Biochemist: The target is a VOC domain-containing protein, and the binder is an antibody Fv.

Target sequence: MLKLKRIDNMDIVTRDVGRLVDFYHGILGLDFFLPYAPGQSWAAIDLGNLTLYVLKTELGQPAPRRAATGAQNPPGLDSIAFEVEDLDEAMAALEGKVEWVAAQIGTWRHASGTHYRFRAFYDPDGNKLFVTEPHKVPVA

Starting Fv: VH: QVQLQESGPELVKPGASVKISCKASGYTFIHNLMSWVKQSNGKSLEWIGIILENYGLTNYNQKFKGKATLTVDQASSTAYMQLNSLTSEDSAVYYCVRYTGVPRFADYWGQGTTLTVSS VL: DIVLTQSPSSIYASLGERVTLTCKASQDLGKRVNWFQQKPGKSPKTLIYRSSNLADGVPSRFSGGGSGQDYSLTISSLEFEDIGIYYCLQYNKNPMTFGGGTRLEIK

A model of the two together, with the target as the first chain:
Amino acid sequence: MLKLKRIDNMDIVTRDVGRLVDFYHGILGLDFFLPYAPGQSWAAIDLGNLTLYVLKTELGQPAPRRAATGAQNPPGLDSIAFEVEDLDEAMAALEGKVEWVAAQIGTWRHASGTHYRFRAFYDPDGNKLFVTEPHKVPVA
Amino acid sequence: QVQLQESGPELVKPGASVKISCKASGYTFIHNLMSWVKQSNGKSLEWIGIILENYGLTNYNQKFKGKATLTVDQASSTAYMQLNSLTSEDSAVYYCVRYTGVPRFADYWGQGTTLTVSS
Amino acid sequence: DIVLTQSPSSIYASLGERVTLTCKASQDLGKRVNWFQQKPGKSPKTLIYRSSNLADGVPSRFSGGGSGQDYSLTISSLEFEDIGIYYCLQYNKNPMTFGGGTRLEIK
């Protein structure tokens, strides 16, 4: 029986490693898994539960920026979502530092009353990222 | 289990170049990181550089830029370090070291390659 | 470059004794410190990674700790097989750097 335990790592391929490092490390505050020096053609960023590799490519055309609505995007992985403790604090920390996908925050709601708020923004290559608050559940 | 086998000892003259090999066996990893370390006088340890083998992407200690060149042969799972313009100060034991990813950061060391540069 | 100062440079201790080695950095390392043991004629072996995590197959008498600029390795009860040189390594900032080593001997 196949038993998947966890995601071990993720790769982002880019033409500008330094720019992505400045974003993921400098703006999002993620620590390095291995030391990084300016001009290095790769980086390893520690997400705690997996490693994010940022890898230089010399080839390829940029992928289209991911649209807000997933149904308007070509097939493929669409986004990465980061859970935060407090969405309002996270948005205040990111204000003026990121390009938001939409002006409005989103809310996901389930018939059970479970809900949470989220907001999407872009990394410098146009990949779609979210900050999400923890799921809020009704009191029994 | 990772095993690292380095090439045998080298005795060379000043001004020559040498290429030390490190063959990895015992498992496959998605991102194979190979580092190289110099040990001088049986004690002093210095980091030389690192290669992300699947991509051939390198990073060097500035002290060793121009001295050392790291490469990999994907077909044989063998990493190489070439040392150029050898002097007596390059006489040392050279180790390859493999790092693994999160959540565990573990090192596997080769047995060492003794390089003697003799006039 | 980040300088790691290990002390003492040599330890002479009795079997069963508790031994503590220190590694002091010139700047904050964020716990990105490994400890290695090198027995005579052998390659280094990792004992502790990321300041306090015991590497696989390392006896539980070894432990590590510290934060910021100050890190330590402790052997709770010294055994004959523990003779060798112990090094710390920082990987917080490029280039990675090693301490000068602490030689451990049995009296």

What is the site like?

Structural biologist: Its strands carry the target's Asp11, Trp42, Asp46 and Tyr53, beside a loop that includes Phe33 and Pro35. Numbering is sequential along each chain. Every structure and outcome here is computed, not measured. The starting Fv, our first parent, has no reliably predicted binding position.

Biochemist: Can I order heavy-chain Y55I + light-chain R32F without worrying about losing binding?

Structural biologist: No, predicted binding drops. The edits trade an aromatic ring and a positive charge for hydrophobic side chains, but neither design nor parent is placed reliably, so contacts cannot explain the loss.

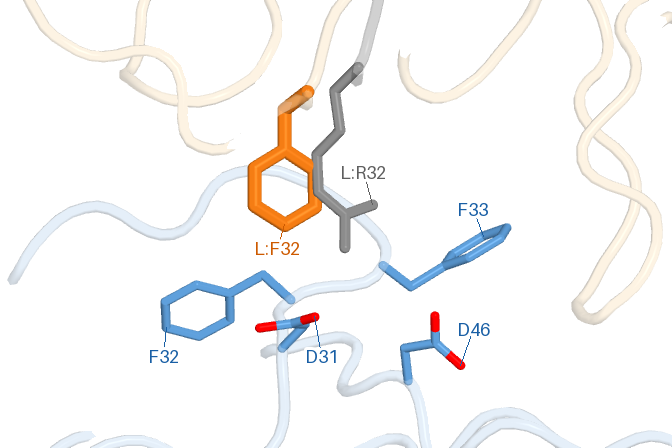
Light-chain R32F with target Asp31, Phe32, Phe33 and Asp46, showing the old side chain in gray, the new in orange and the target in blue. Here and below, any dashes link polar atoms that lie close in one sampled model; some don't hold up in repeat predictions, and the text doesn't count them.

Biochemist: Could heavy-chain T58W boost affinity?

Structural biologist: No, it is expected to reduce binding. It adds a bulky ring to CDR-H2, but with no settled pose the cause is unclear.

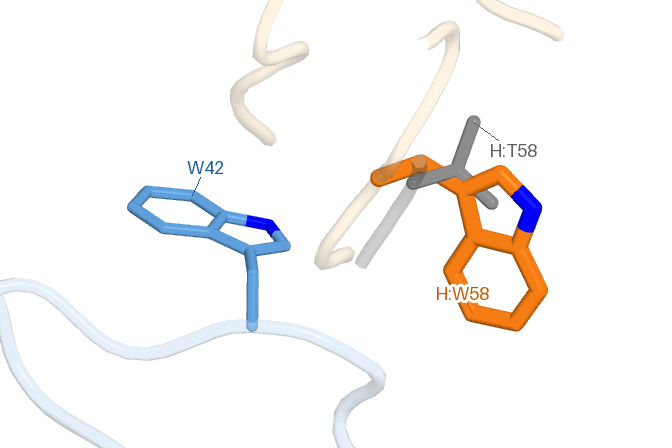
Heavy-chain T58W with target Trp42.

Biochemist: What is the expected outcome of heavy-chain G101F relative to the parent?

Structural biologist: Likely comparable, so the parent stays. The Fv does gain a defined position, with the new CDR-H3 ring against the target's hydrophobic Phe33 and Leu34, though that brings no clear predicted gain.

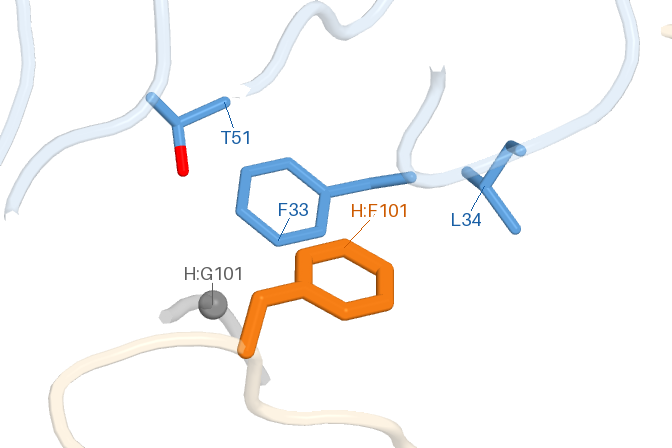
Heavy-chain G101F with target Phe33, Leu34 and Thr51.

Biochemist: Sum up the consequence of heavy-chain L33D + light-chain N94G.

Structural biologist: Reduced binding is predicted. CDR-H1 swaps a hydrophobic side chain for a charge, and CDR-L3 becomes more flexible. Either could matter, and there is no trustworthy interface to inspect.

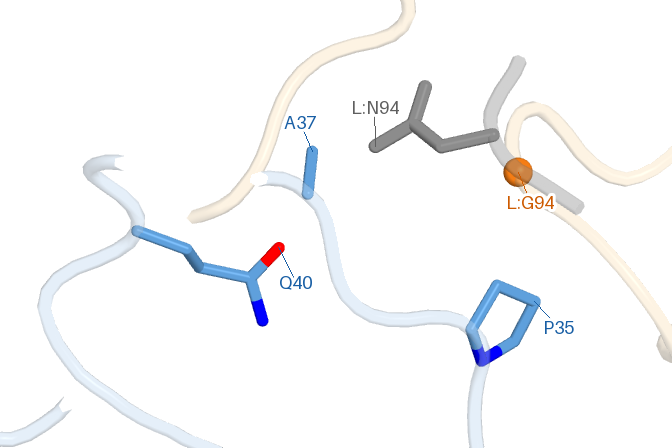
Light-chain N94G with target Pro35, Ala37 and Gln40.

Biochemist: Is heavy-chain L33V + F105A worth synthesizing for tighter binding?

Structural biologist: No, it is modelled to bind worse. Side chains shrink in CDR-H1 and CDR-H3, which might remove packing, but the Fv's position remains uncertain.

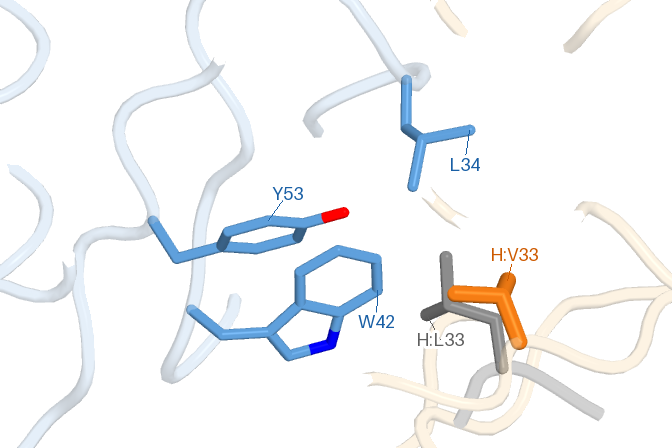
Heavy-chain L33V with target Leu34, Trp42 and Tyr53.

Biochemist: Would heavy-chain N59D + G101S be expected to raise or lower binding?

Structural biologist: Lower it, most likely. The edits put an acid in CDR-H2 and a hydroxyl in CDR-H3, with no dependable contacts to show which matters.

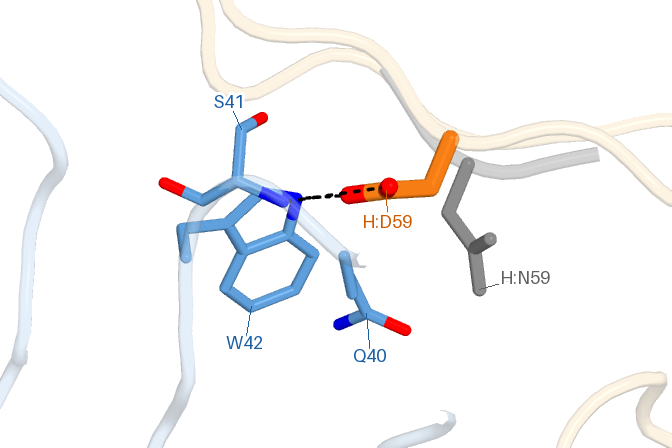
Heavy-chain N59D with target Gln40, Ser41 and Trp42.

Biochemist: Can I order light-chain N94S without risking binding?

Structural biologist: Yes, binding is predicted to improve, and this becomes the parent. The Fv now has a defined pose, in which light-chain Ser94 rests against the target's Pro35, Tyr36 and Ala37 and hydrogen-bonds to its Gln40. Serine may fit this loop better because it is shorter than asparagine yet still polar.

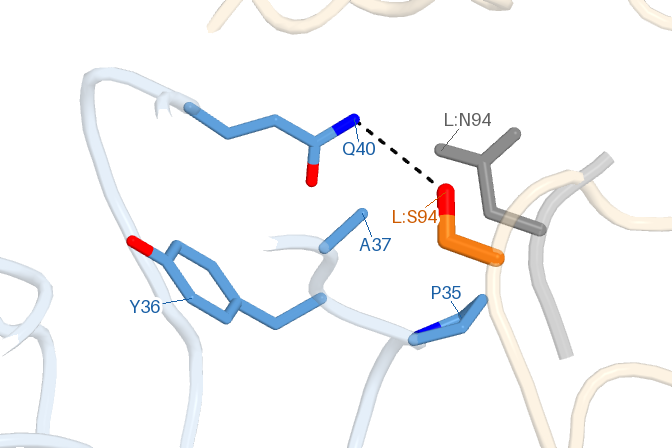
Light-chain N94S with target Pro35, Tyr36, Ala37 and Gln40.

Biochemist: Could heavy-chain V102I + light-chain M96Y strengthen binding?

Structural biologist: No, predicted binding falls sharply. In the parent, heavy-chain Val102 touches target Phe33, and light-chain Met96 lies against target Pro35. Both replacements are larger and the pose is lost, suggesting crowding, though neither edit can be singled out.

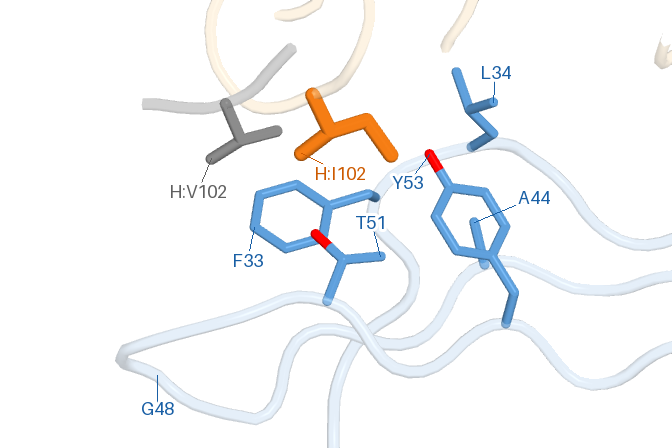
Heavy-chain V102I with target Phe33, Leu34, Thr51 and Tyr53.

Biochemist: How should heavy-chain Y55L compare with the parent?

Structural biologist: Binding is expected to be impaired. Heavy-chain Tyr55 hydrogen-bonds to target Asp11 and leans on target Leu55. Leucine has neither the hydroxyl nor the flat ring, and the Fv no longer settles into place.

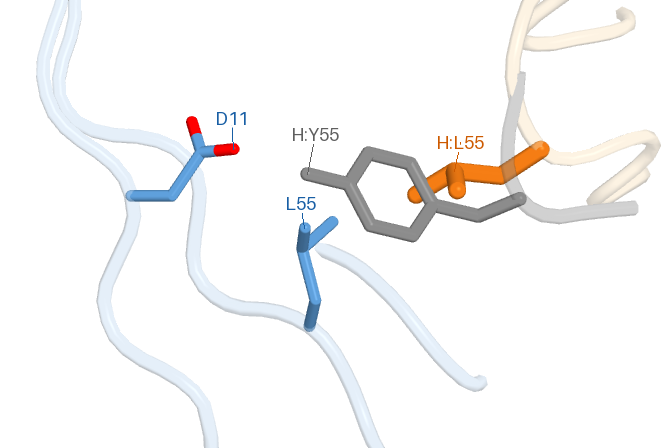
Heavy-chain Y55L with target Asp11 and Leu55.

Biochemist: What is the binding consequence of heavy-chain Y55F + V102R?

Structural biologist: Essentially unaltered in the prediction, so neither edit is kept. Heavy-chain Phe55 still meets target Leu55 but loses the bond to Asp11. Heavy-chain Arg102 keeps valine's contact with target Phe33 and adds hydrogen bonds to the target's Thr51 and Gly48 backbone. A loss and a gain may be cancelling.

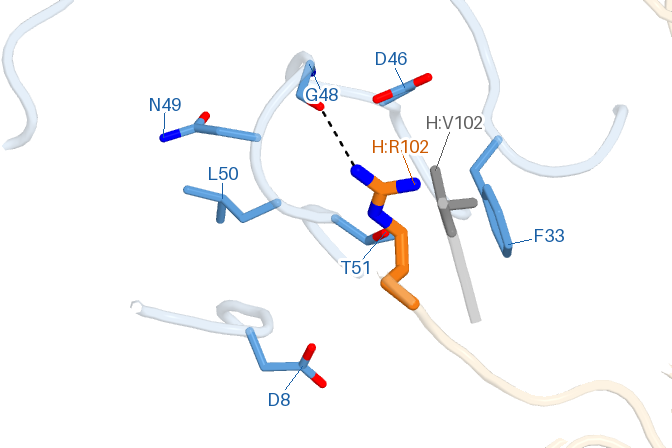
Heavy-chain V102R with target Phe33, Asp46, Gly48 and Thr51.

Biochemist: Is heavy-chain Y55D + N59D worth making if I want tighter binding?

Structural biologist: No, it is predicted to bind far worse, with no reliable pose. Besides removing the tyrosine, it replaces heavy-chain Asn59, which sits against target Gln40 and Trp42 and hydrogen-bonds to the backbone of Ser41 and Trp42. Aspartate lacks asparagine's hydrogen-bond donor, and at heavy-chain position 55 it may repel target Asp11.

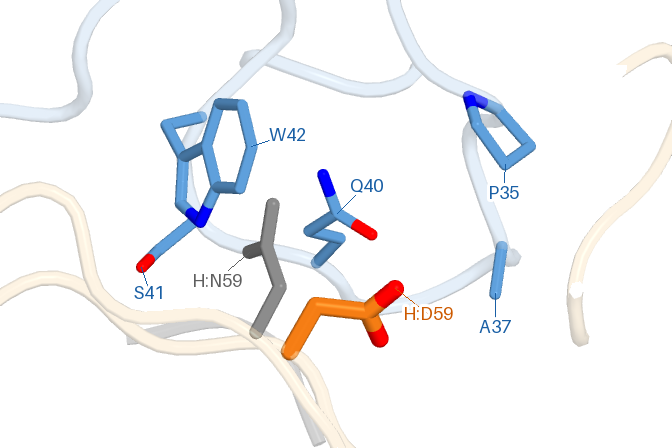
Heavy-chain N59D with target Gln40, Ser41 and Trp42.

Biochemist: Would you expect heavy-chain H31K + G101I to raise or lower binding?

Structural biologist: Raise it, by the prediction, so both edits join the parent. Heavy-chain His31 contacts the target's Asn9 and Tyr53 and hydrogen-bonds to its Asp11. Lysine stays against Tyr53, hydrogen-bonds to Asn9 and uses its positive charge for a salt bridge with Asp11.

Heavy-chain Gly101 only grazes target Phe33, whereas isoleucine packs against both Phe33 and Leu34. Either edit could supply the gain, which comes even though light-chain Arg32 loses its packing against target Asp31.

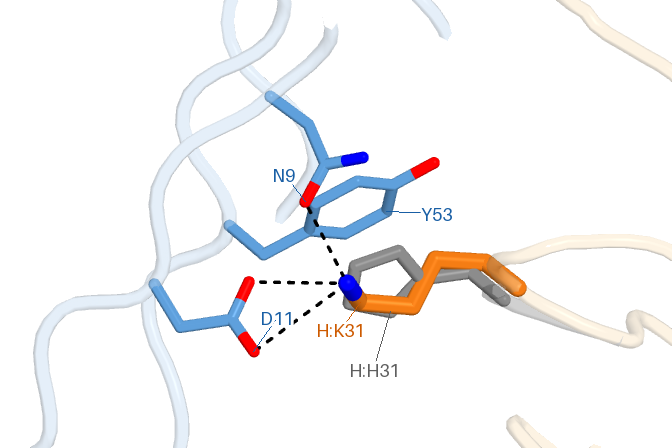
Heavy-chain H31K with target Asn9, Asp11 and Tyr53.

Biochemist: Can I order light-chain Y91F without giving up binding?

Structural biologist: Yes, predicted binding holds steady, and the parent stays. Either ring lies against target Pro35, so the hydroxyl appears dispensable.

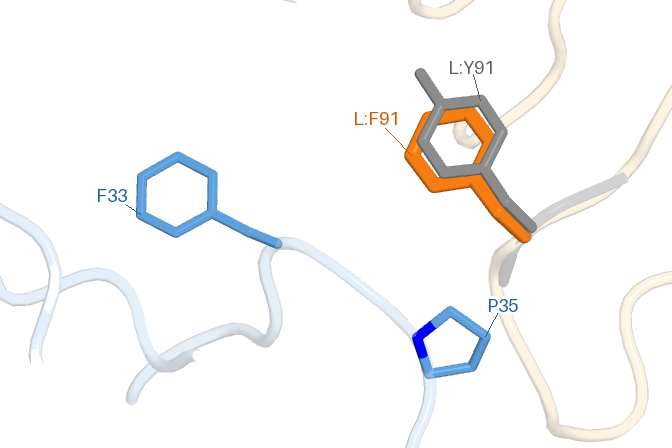
Light-chain Y91F with target Phe33 and Pro35.

Biochemist: Could heavy-chain L52V + light-chain K93E boost affinity?

Structural biologist: No, a large drop is predicted. Local contacts hardly explain it: heavy-chain residue 52 still meets target Trp42, and light-chain residue 93 still just brushes target Pro35.

Elsewhere, hydrogen bonds disappear from the heavy-chain Leu57 backbone to target Trp42, and from heavy-chain Thr58 and Asn59 to target Ser41. Heavy-chain Asn59 gains a bond to target Gln40, and heavy-chain Leu33 reaches target Tyr53. A shifted CDR-H2 may be the cost, but the charge reversal could also contribute.

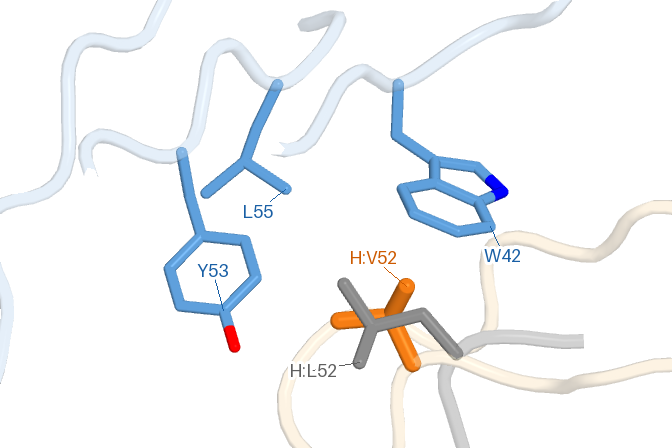
Heavy-chain L52V with target Trp42, Tyr53 and Leu55.

Biochemist: Give me the expected outcome of heavy-chain L57M + light-chain S94R.

Structural biologist: Severely impaired in the prediction, with no settled pose. Heavy-chain Leu57 nestles against target Ser41, Trp42 and Leu55, and its backbone bonds to Trp42. Flexible methionine may fit less well there, and arginine may be too large where light-chain Ser94 meets the target's Pro35 loop. The two effects cannot be separated.

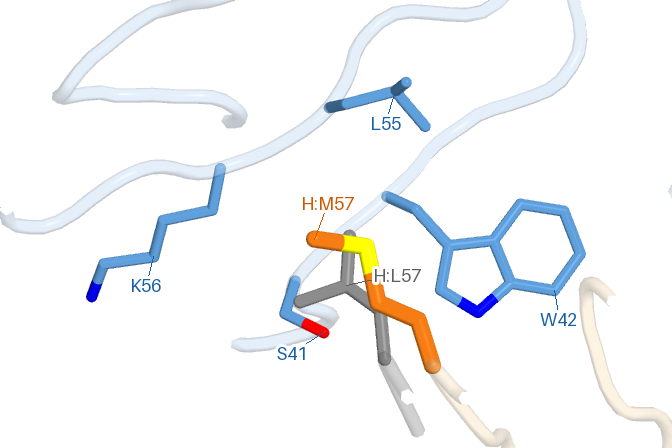
Heavy-chain L57M with target Ser41, Trp42, Leu55 and Lys56.

Biochemist: How would you summarise heavy-chain T58A + V102R?

Structural biologist: Enhanced binding is predicted, and both edits are kept. Like valine, heavy-chain Arg102 contacts target Phe33, but it also reaches the target's Asn49 and Leu50 and forms a salt bridge with its Asp46. Heavy-chain Ala58 retains the backbone hydrogen bond to target Ser41, and heavy-chain Asn59 gains a bond to that serine. The salt bridge is a plausible cause, although V102R never appears alone and gives no net gain alongside Y55F.

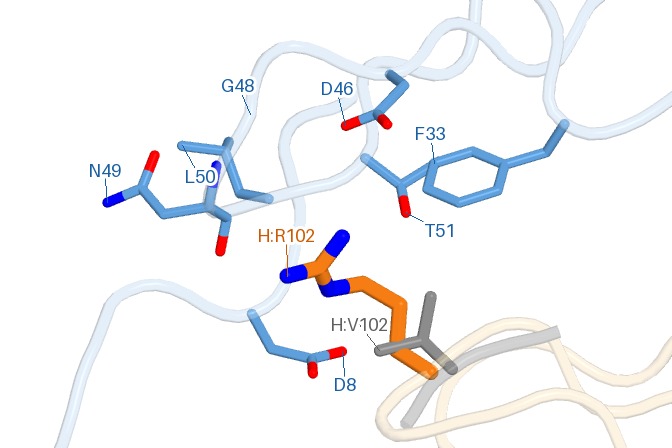
Heavy-chain V102R with target Phe33, Asp46, Asn49 and Leu50.

Biochemist: Which design is best overall?

Structural biologist: The one combining heavy-chain H31K + T58A + G101I + V102R with light-chain N94S. It is predicted to bind far better than the starting Fv, with moderate confidence in the modelled interface.

Final Fv: VH: QVQLQESGPELVKPGASVKISCKASGYTFIKNLMSWVKQSNGKSLEWIGIILENYGLANYNQKFKGKATLTVDQASSTAYMQLNSLTSEDSAVYYCVRYTIRPRFADYWGQGTTLTVSS VL: DIVLTQSPSSIYASLGERVTLTCKASQDLGKRVNWFQQKPGKSPKTLIYRSSNLADGVPSRFSGGGSGQDYSLTISSLEFEDIGIYYCLQYNKSPMTFGGGTRLEIK

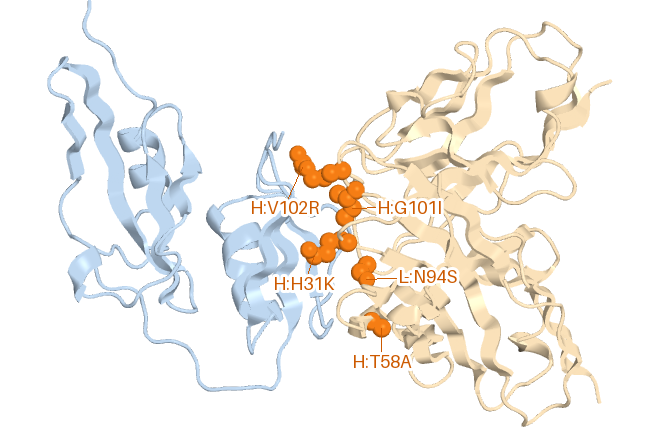
The whole final complex, with the target pale blue, the binder pale orange and side chains that differ from the start as orange spheres.

Biochemist: So what does this target want from a binder?

Structural biologist: The predictions favor hydrophobic packing on the target's aromatic residues, with positive charges facing its acids. Heavy-chain Leu33, Ile50, Leu52 and Leu57 gather around target Trp42, while heavy-chain Asn59 and the neighbouring backbone hydrogen-bond along target Gln40 to Trp42. Heavy-chain Ile101 and Arg102 cover target Phe33.

In the final model, heavy-chain Lys31 pairs with target Asp11, heavy-chain Arg102 with target Asp46, and light-chain Arg32 with target Asp31. Heavy-chain position 55 seems to suit tyrosine, which offers both a ring and a hydrogen bond to target Asp11. At the target's Pro35 loop, the light chain does well with a small polar serine at 94, either tyrosine or phenylalanine at 91, and methionine at 96.

The predictions argue against leucine at heavy-chain 55 and tryptophan at heavy-chain 58. With less certainty, because the edits come in pairs, they also disfavor acids at heavy-chain 33, 55 and 59, shortening heavy-chain Leu33 or Leu52, and adding bulk at light-chain 94 or 96.